# Side-chain changes in a minibinder against a bacterial antitoxin

The target is a bacterial antitoxin.

Target sequence: MDALTYSYTRQHLTAVMDQVNEDRAPVLVTRQNGKPVVMMSLDDYNALEETAYLLRSPENARRLAASIEQLRRGGGQARELDEGNETPDAD

Starting binder sequence: SPRDEIFFYFLGLIAAKSGSPEMNELAEELFEFAIELAEKNGEEEVARFIKKEFKKFQKKLAQ

Folding the sequences together gives this model.
């Protein structure tokens, strides 16, 4: 995730929004004396909410937890694991 | 992929909002995985950001 200052983002807002949408990559907007904010595409937000809805099922939540634990213990298994909108390199 | 760590971080935030013990446990695993991915991808600022947010979450659970 790219970190951009508020001043840069303000000056280049259209380009930053286009980058976020085209690259499917959120940006972190930082301020000197403010809390940072994440800017993400609507498509990524909708994909995230769809995945979160699937995790309301305890079975799906347990499967995801088990898969993550296996990856962490195994030290680098494939990245295509998930029931949600996660894709390894589609973007 | 840089997108994978961000995706798992946000999923962790959503799980944490549910507040059930099972979802809080899932949220911890999601945050830890997101940090590991960010470090693996060389995204030090992202990893530092997620670590700070994870500590806040752990602190809330301890209260």
């Amino acid at each position: 995730m790219d970190a951009l200052t508020y001043s840069y983002t303000r000056q280049h807002l259209t380009a930053v929004m286009d980058q976020v949408n085209e690259d499917r990559a959120p940006v972190l907007v930082t301020r000197q004396n403010g809390k940072p904010v994440v800017m993400m595409s609507l498509d990524d937000y909708n994909a995230l909410e769809e995945t979160a809805y699937l995790l309301r099922s305890p079975e799906n939540a347990r499967r995801l937890a088990a898969s993550i634990e296996q990856l962490r213990r195994g030290g680098g298994q494939a990245r295509e694991l998930d029931e949600g909108n996660e894709t390894p390199d589609a973007d | 992929s840089p997108r994978d760590e961000i995706f798992f971080y946000f999923l962790g935030l959503i799980a944490a909002k549910s507040g059930s013990p099972e979802m809080n446990e899932l949220a911890e695993e999601l945050f830890e995985f997101a940090i590991e991915l960010a470090e693996k991808n060389g995204e030090e600022e992202v990893a530092r950001f997620i670590k700070k947010e994870f500590k806040k979450f752990q602190k809330k659970l301890a209260q």

Every structure and binding outcome described here is a computational prediction, not a measurement.

## Round 1: p.Glu29Lys

Binder Glu29, in helix 2, lies close to another negative side chain, target Glu69. Replacing it with lysine is predicted to strengthen binding, and this variant becomes the baseline, the best design so far.

Lys29 forms a salt bridge with target Glu69 and rests against target Ala65. The likely reason for the gain is that repulsion has become attraction.

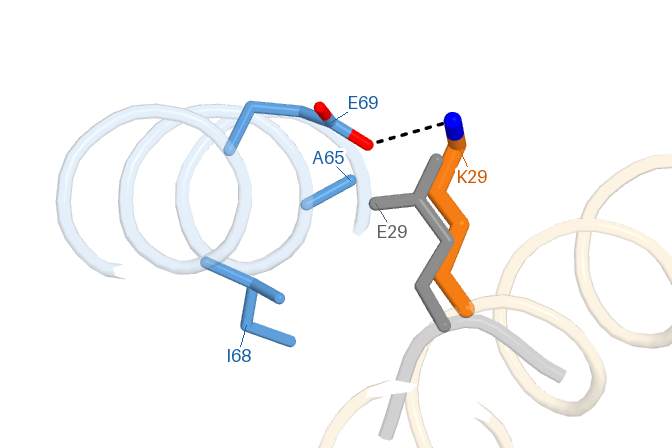
The p.Glu29Lys change beside target Ala65, Ile68 and Glu69, with the old side chain gray, the new one orange and target residues blue. Only one of the repeated predictions is pictured each time, with dashes for its possible hydrogen bonds; some don't hold up in repeat predictions, and the text doesn't count them.

## Round 2: p.Leu11Val/p.Glu22Tyr/p.Leu30Ile

Binder Leu11, in helix 1, touches target Leu48 and Thr51. In helix 2, Glu22 meets target Pro58 and Leu30 meets target Ile68. The predicted effect of changing all three is neutral, so the baseline stays.

The shorter Val11 reaches only Thr51, Ile30 keeps Ile68, and Tyr22 merely grazes the target. The binder's Lys29 salt bridge also disappears, suggesting that it is dispensable in this combination.

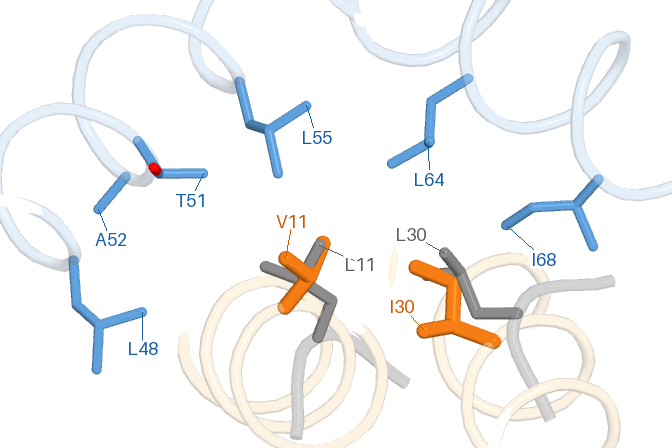
The p.Leu11Val/p.Leu30Ile changes near target Leu48, Thr51 and Ile68.

## Round 3: p.Glu22Trp/p.Leu30Lys

Binder Glu22, against target Pro58, becomes tryptophan, while Leu30, against target Ile68, becomes lysine. This pair is predicted to weaken binding greatly and is discarded.

No reliable arrangement of the complex emerges. Tryptophan may be too bulky here, or lysine may put a charge against a hydrophobic surface; this round cannot separate the two.

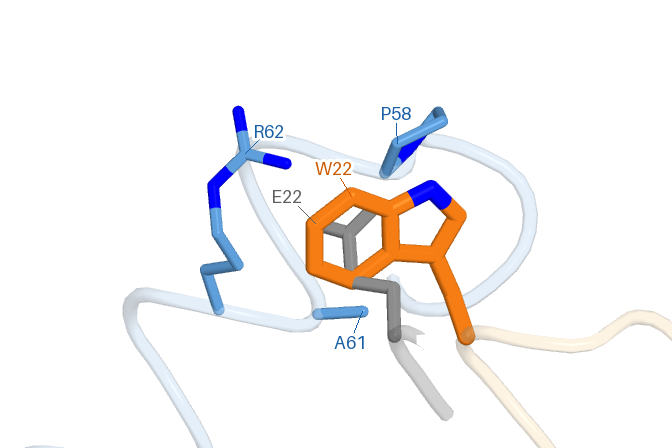
The p.Glu22Trp change with target Pro58, Ala61 and Arg62.

## Round 4: p.Leu11Arg/p.Phe33Leu/p.Glu36Asp

Binder Leu11 contacts target Leu48 and Thr51. In helix 2, Phe33 covers target Ile68, Leu71 and Arg72, and Glu36 makes a salt bridge to that arginine. Together the changes are predicted to impair binding, and the baseline is kept.

The binder's placement is too uncertain to show new contacts. Each change has a plausible cost: arginine brings charge into a largely nonpolar patch, leucine covers less than phenylalanine, and aspartate has less reach than glutamate.

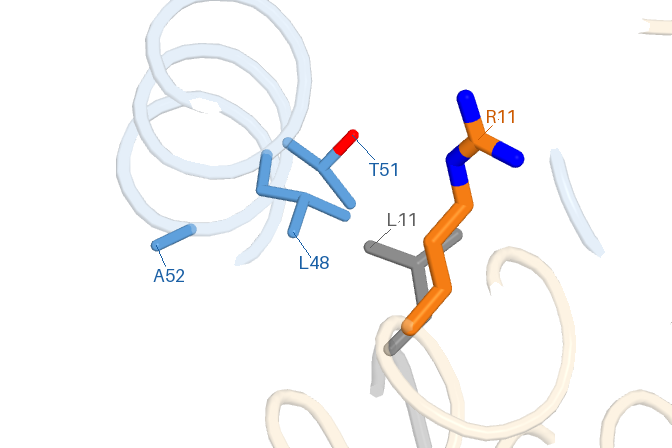
The p.Leu11Arg change beside target Leu48, Thr51 and Ala52.

## Round 5: p.Glu22Trp/p.Lys29Ala

Tryptophan replaces binder Glu22 next to target Pro58, and alanine replaces Lys29, the partner of target Ala65 and Glu69. The predicted effect is strongly negative, so neither is retained.

There is no dependable model of this complex. Alanine cannot form the salt bridge, but round 2 loses that bridge without a net penalty, which makes tryptophan the likelier cause.

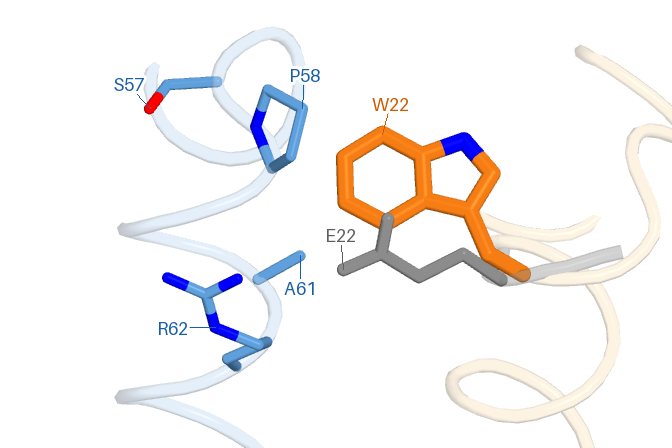
The p.Glu22Trp change overlaid on the baseline pose, near target Ser57, Pro58, Ala61 and Arg62.

## Round 6: p.Arg3Asn

Arg3, in the binder's opening loop, lies against target Arg24 and Ala25. Asparagine here is predicted to leave binding about the same and is not adopted.

Asn3 keeps the Ala25 contact and trades Arg24 for a hydrogen bond to the backbone of target Met1. The gain and loss may cancel, or this position may contribute little.

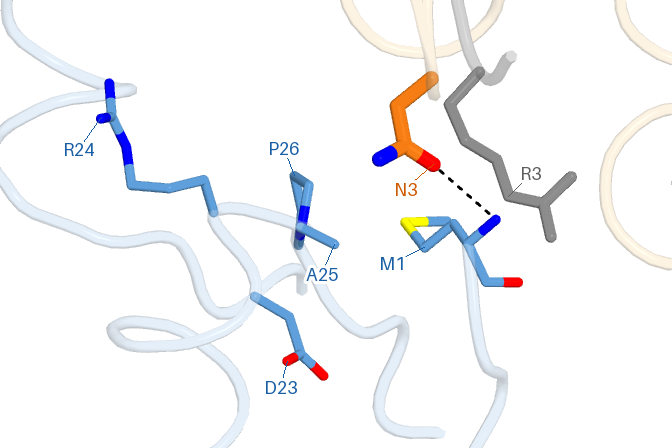
The p.Arg3Asn change with target Met1, Arg24 and Ala25.

## Round 7: p.Arg3Leu/p.Glu22Trp

Binder Arg3, beside target Arg24 and Ala25, becomes leucine, and Glu22, beside target Pro58, becomes tryptophan. The combination is predicted to impair binding severely, leaving the baseline in place.

The binder again cannot be positioned with confidence. Trp22 is common to all three large setbacks, although it is never tested alone. Since tyrosine is tolerated in round 2, the difficulty may be tryptophan's larger double ring.

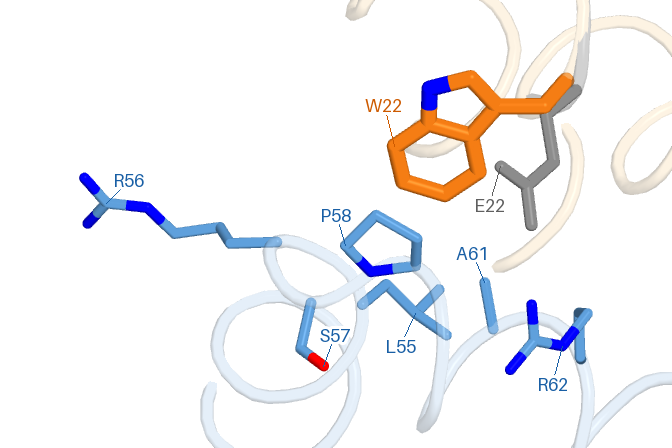
The p.Glu22Trp change superimposed on the baseline pose, with target Leu55, Pro58 and Arg62.

## Round 8: p.Pro2Tyr/p.Leu26Ile/p.Glu36Gln

Binder Pro2 has no lasting target contact. Leu26, in helix 2, sits among target Leu55, Ala61 and Ala65, while Glu36 pairs with target Arg72. These changes are predicted to weaken binding and are dropped.

Without a trustworthy structure, explanations are tentative. Glutamine lacks the charge for a salt bridge, and isoleucine, which branches nearer the backbone, may fit leucine's site poorly.

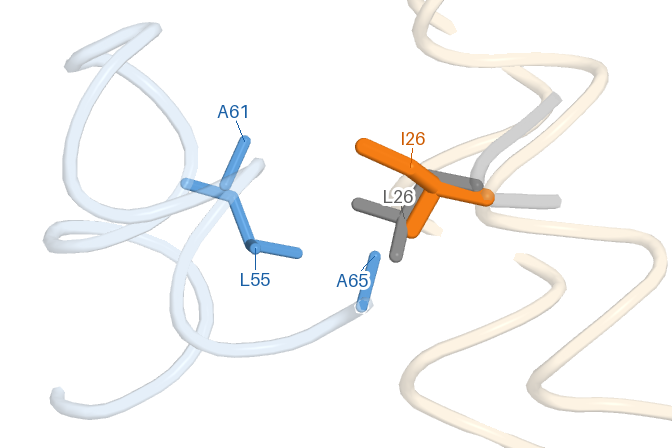
The p.Leu26Ile change among target Leu55, Ala61 and Ala65.

## Round 9: p.Arg3Asn/p.Ala15Val/p.Met23Gln

Binder Arg3 touches target Arg24 and Ala25, Ala15 in helix 1 has no stable partner, and Met23 in helix 2 only brushes target Leu55 and Ala61. The predicted effect is positive, and all three changes enter the baseline.

Asn3 touches target Ala25, Val15 just reaches target Ala52 and Leu55, and Gln23 hydrogen-bonds to the Leu55 backbone. The binder shifts, separating Leu11 from target Leu48 and Leu30 from target Ile68. Because Asn3 alone is neutral, the gain probably involves Val15, Gln23 or both.

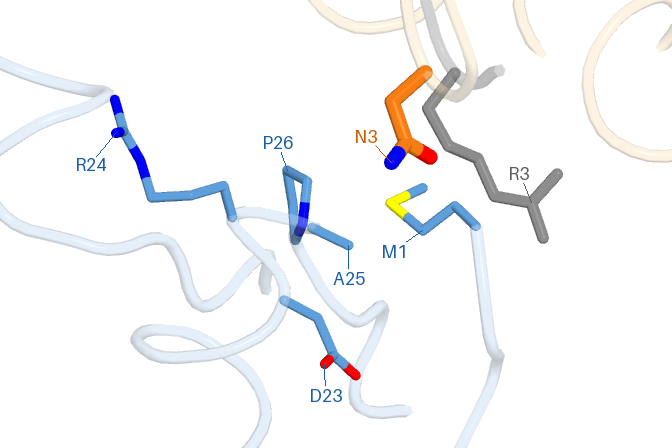
The p.Arg3Asn change near target Arg24, Ala25 and Pro26.

## Round 10: p.Asp4Ile/p.Ile14Leu

In binder helix 1, Asp4 makes no persistent target contact, while Ile14 rests on target Leu48 and Ala52. The pair of changes is predicted to improve binding and is carried forward.

Leu14 keeps those partners and adds target Glu49, and neighboring Val15 settles onto target Ala52 and Leu55. Leucine's shape may seat the helix better. Ile4 gains no partner, though an indirect contribution remains possible.

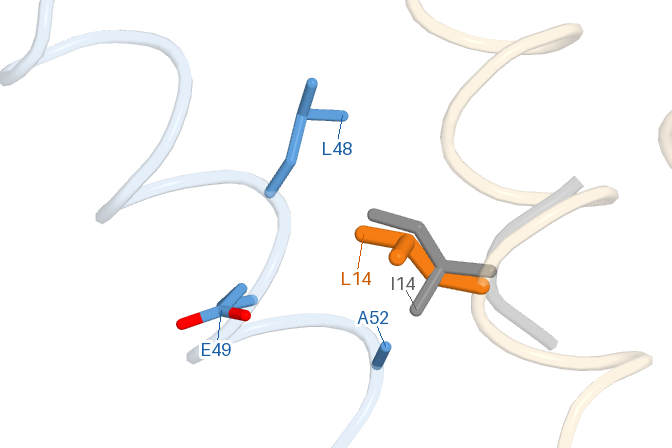
The p.Ile14Leu change against target Leu48, Glu49 and Ala52.

## Round 11: p.Phe8Tyr/p.Glu45Gln/p.Val46Ile

Neither binder Phe8 in helix 1 nor Glu45 in helix 3 consistently meets the target, and Val46 only skims target Met1. Predicted binding is essentially unchanged, so the baseline stands.

Tyr8 and Gln45 remain without steady partners. Ile46 makes fuller contact with Met1, but packing against the very end of the target chain apparently adds little.

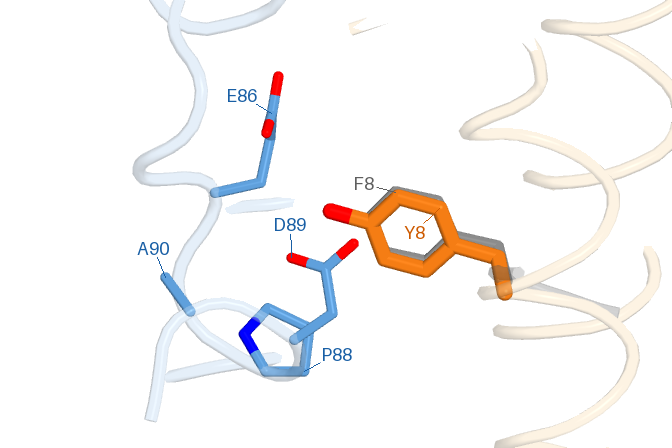
The p.Phe8Tyr change with target Glu86, Pro88, Asp89 and Ala90.

## Round 12: p.Ile6Trp/p.Phe8Met/p.Val15Phe

All three sites lie in binder helix 1: Ile6 touches target Met1, Phe8 has no regular partner, and Val15 contacts target Ala52 and Leu55. The changes are predicted to weaken binding sharply and are rejected.

Trp6 adds target Pro26, Phe15 keeps valine's partners, and binder Asn3 gains hydrogen bonds to the target backbone. However, the binder moves: Leu14 loses target Glu49 and Ala52, and Gln23 loses its hydrogen bond. The larger rings may push the helix out of its seat, so new contacts need not mean a better fit.

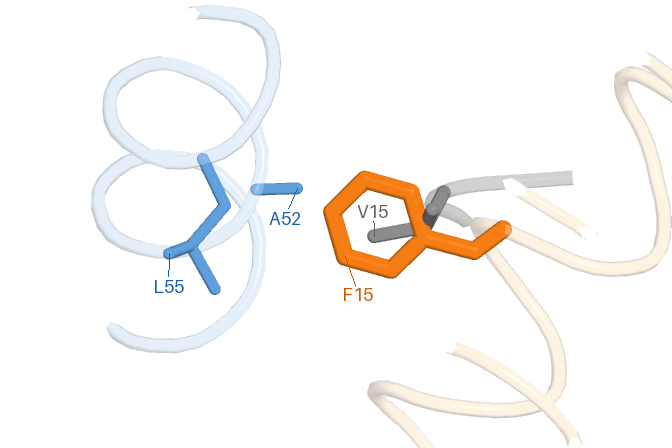
The p.Val15Phe change beside target Ala52 and Leu55.

## Round 13: p.Ile6Leu/p.Phe7Lys/p.Phe10Val

Along binder helix 1, Ile6 touches target Met1; Phe7 touches target Pro26, Asp44 and Leu48; and Phe10 touches target Val38, Met40 and Leu48. This set is predicted to strengthen binding and joins the baseline.

The binder repositions, with Leu6 lying across target Pro26, Val27 and Leu28. Lys7 retains Pro26 and Leu48 while forming a salt bridge with target Asp44 and a hydrogen bond to the backbone of target Arg24. Val10 keeps Met40 and Leu48.

Lysine plausibly suits this mixed surface because its hydrocarbon stem can pack while its charged tip finds polar partners. The smaller valine may allow the move, but no change is isolated.

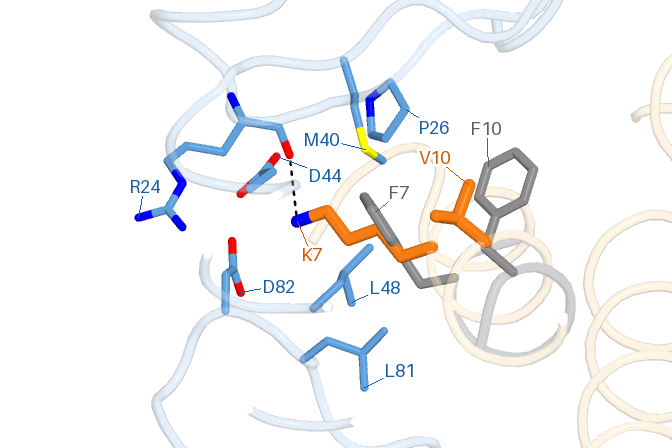
The p.Phe7Lys/p.Phe10Val changes with target Arg24, Pro26, Met40, Asp44 and Leu48.

## Round 14: p.Pro2Asp/p.Lys17Arg/p.Glu43Gln

Binder Pro2 now touches target Ala25, and Lys17 in helix 1 grazes target Tyr45. Glu43, in a binder loop, hydrogen-bonds to the backbone of target Asp2 despite their like charges. The predicted effect is neutral, and the changes are set aside.

Arg17 forms a salt bridge with target Glu49, and Gln43 bonds to the backbone of target Met1. Meanwhile, binder positions 2 and 3 lose packing, perhaps offsetting these gains.

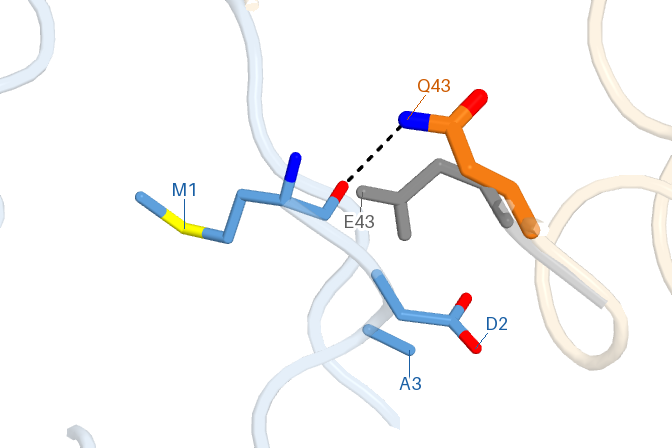
The p.Glu43Gln change near target Met1, Asp2 and Ala3.

## Round 15: p.Phe8Tyr

Binder Phe8, still without a consistent target contact, acquires a hydroxyl group. This is predicted to make little difference to binding, so phenylalanine stays. Tyr8 finds no lasting partner either, which probably explains the result.

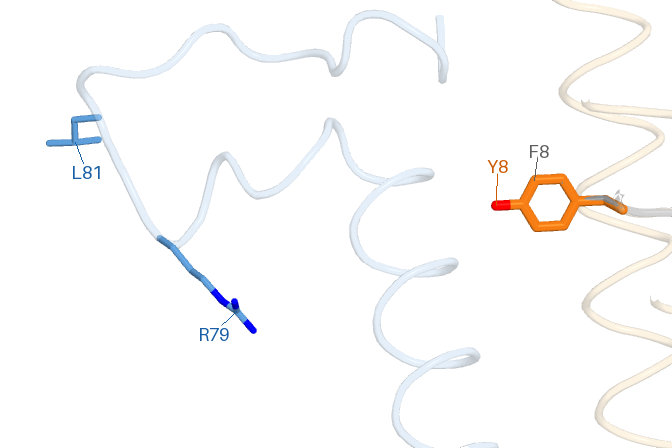
The p.Phe8Tyr change with target Arg79 and Leu81.

## Round 16: p.Phe8Gln/p.Val10Leu/p.Phe33Ser

Binder Phe8 lacks a stable partner, Val10 meets target Met40 and Leu48, and Phe33 covers target Ile68, Leu71 and Arg72. Here the predicted effect is negative, and the baseline is retained.

Leu10 adds target Pro26 and Val38, but binder Lys7 loses target Leu48, and Ser33 only brushes Ile68. Losing the aromatic ring is a plausible cause, consistent with round 4, although crowding by Leu10 could contribute.

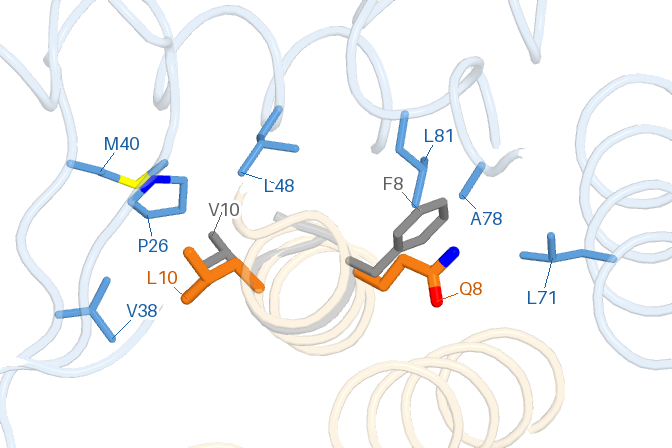
The p.Phe8Gln/p.Val10Leu changes with target Pro26, Val38, Met40 and Leu48.

## Round 17: p.Pro2Lys/p.Gln23Met/p.Val46Ile

Binder Pro2 touches target Ala25, Gln23 bonds to the backbone of target Leu55, and Val46 contacts target Asp2 and Leu28. The changes are predicted neither to improve nor to impair binding, and none is kept.

Binder Lys2 makes only glancing contact, while Ile46 adds a hydrogen bond from its backbone to target Asp2. Met23 exchanges glutamine's hydrogen bond for packing against target Leu55 and Arg56, possibly an even trade.

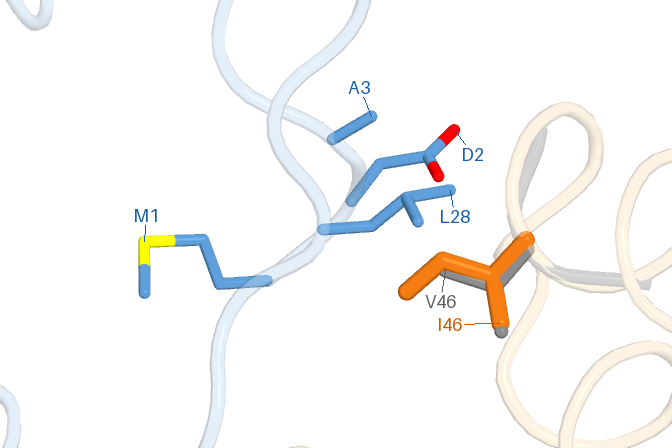
The p.Val46Ile change beside target Met1, Asp2, Ala3 and Leu28.

## Round 18: p.Lys60Glu

Binder Lys60, late in helix 3, has no sustained contact with the target. Reversing its charge has a neutral predicted effect, and the baseline remains. Glu60 is also away from the interface, so unlike in round 1, the reversal presumably has no nearby target charge to act on.

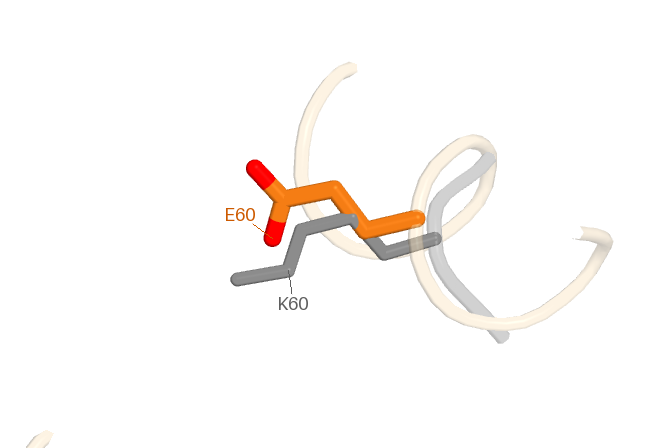
The p.Lys60Glu change, with no target residue near enough to draw.

## Round 19: p.Asn3Met/p.Gln23Ser/p.Glu45Gln

Binder Asn3 hydrogen-bonds to target Asp2 and the Pro26 backbone, Gln23 bonds to the backbone of target Leu55, and Glu45 touches target Ala3 and Thr30. Binding is predicted to stay about level, so these changes are not adopted.

Met3 rests on Pro26, Ser23 has no steady partner, and the backbones of binder Glu44 and Gln45 bond to target Asp2. Either the lost hydrogen bonds matter little or the new ones compensate.

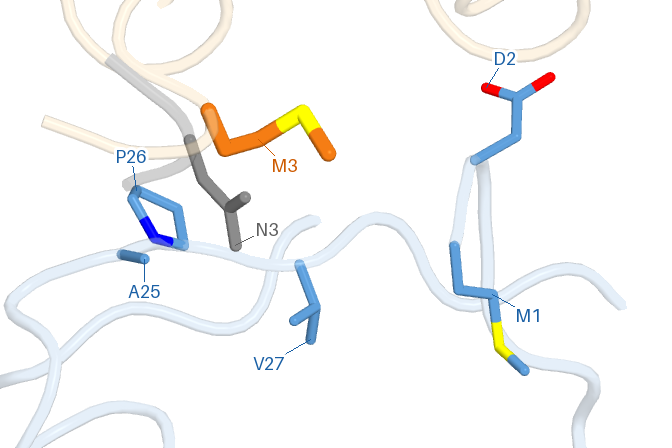
The p.Asn3Met change with target Asp2, Ala25 and Pro26.

## The resulting design

The best design is the baseline from round 13, which is predicted to bind far better than the start. It carries p.Arg3Asn/p.Asp4Ile/p.Ile6Leu/p.Phe7Lys/p.Phe10Val/p.Ile14Leu/p.Ala15Val/p.Met23Gln/p.Glu29Lys.

Final binder sequence: SPNIELKFYVLGLLVAKSGSPEQNELAEKLFEFAIELAEKNGEEEVARFIKKEFKKFQKKLAQ

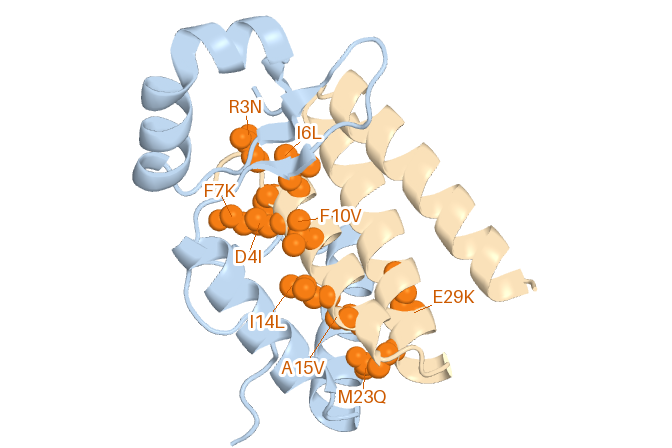
The whole final complex, with the target pale blue, the binder pale orange and side chains that differ from the start as orange spheres.

## What this target wants from a binder

On binder helix 1, the predictions favor moderately sized aliphatic side chains: Leu6 against target Pro26 to Leu28, Val10 against target Met40 and Leu48, and Leu11, Leu14 and Val15 along the target helix spanning Tyr45 to Leu55. Among them, Lys7 supplies a positive charge for target Asp44. Most of these preferences come from grouped changes.

On helix 2, they favor keeping Leu26 against target Leu55 and Ala61, aromatic Phe33 over target Ile68 and Leu71, and acidic Glu32 and Glu36 beside target Arg72. Lysine is preferred to glutamate at binder position 29, although its salt bridge is absent from the final model. On helix 3, nonpolar Val46 and Phe49 cover target Leu28.

Binder positions 2, 3, 8, 23 and 60 appear more permissive. The predictions argue most consistently against tryptophan at position 22. More tentatively, they disfavor large rings at 6 and 15 together, positive charges at 11 or 30, and removing the ring at 33.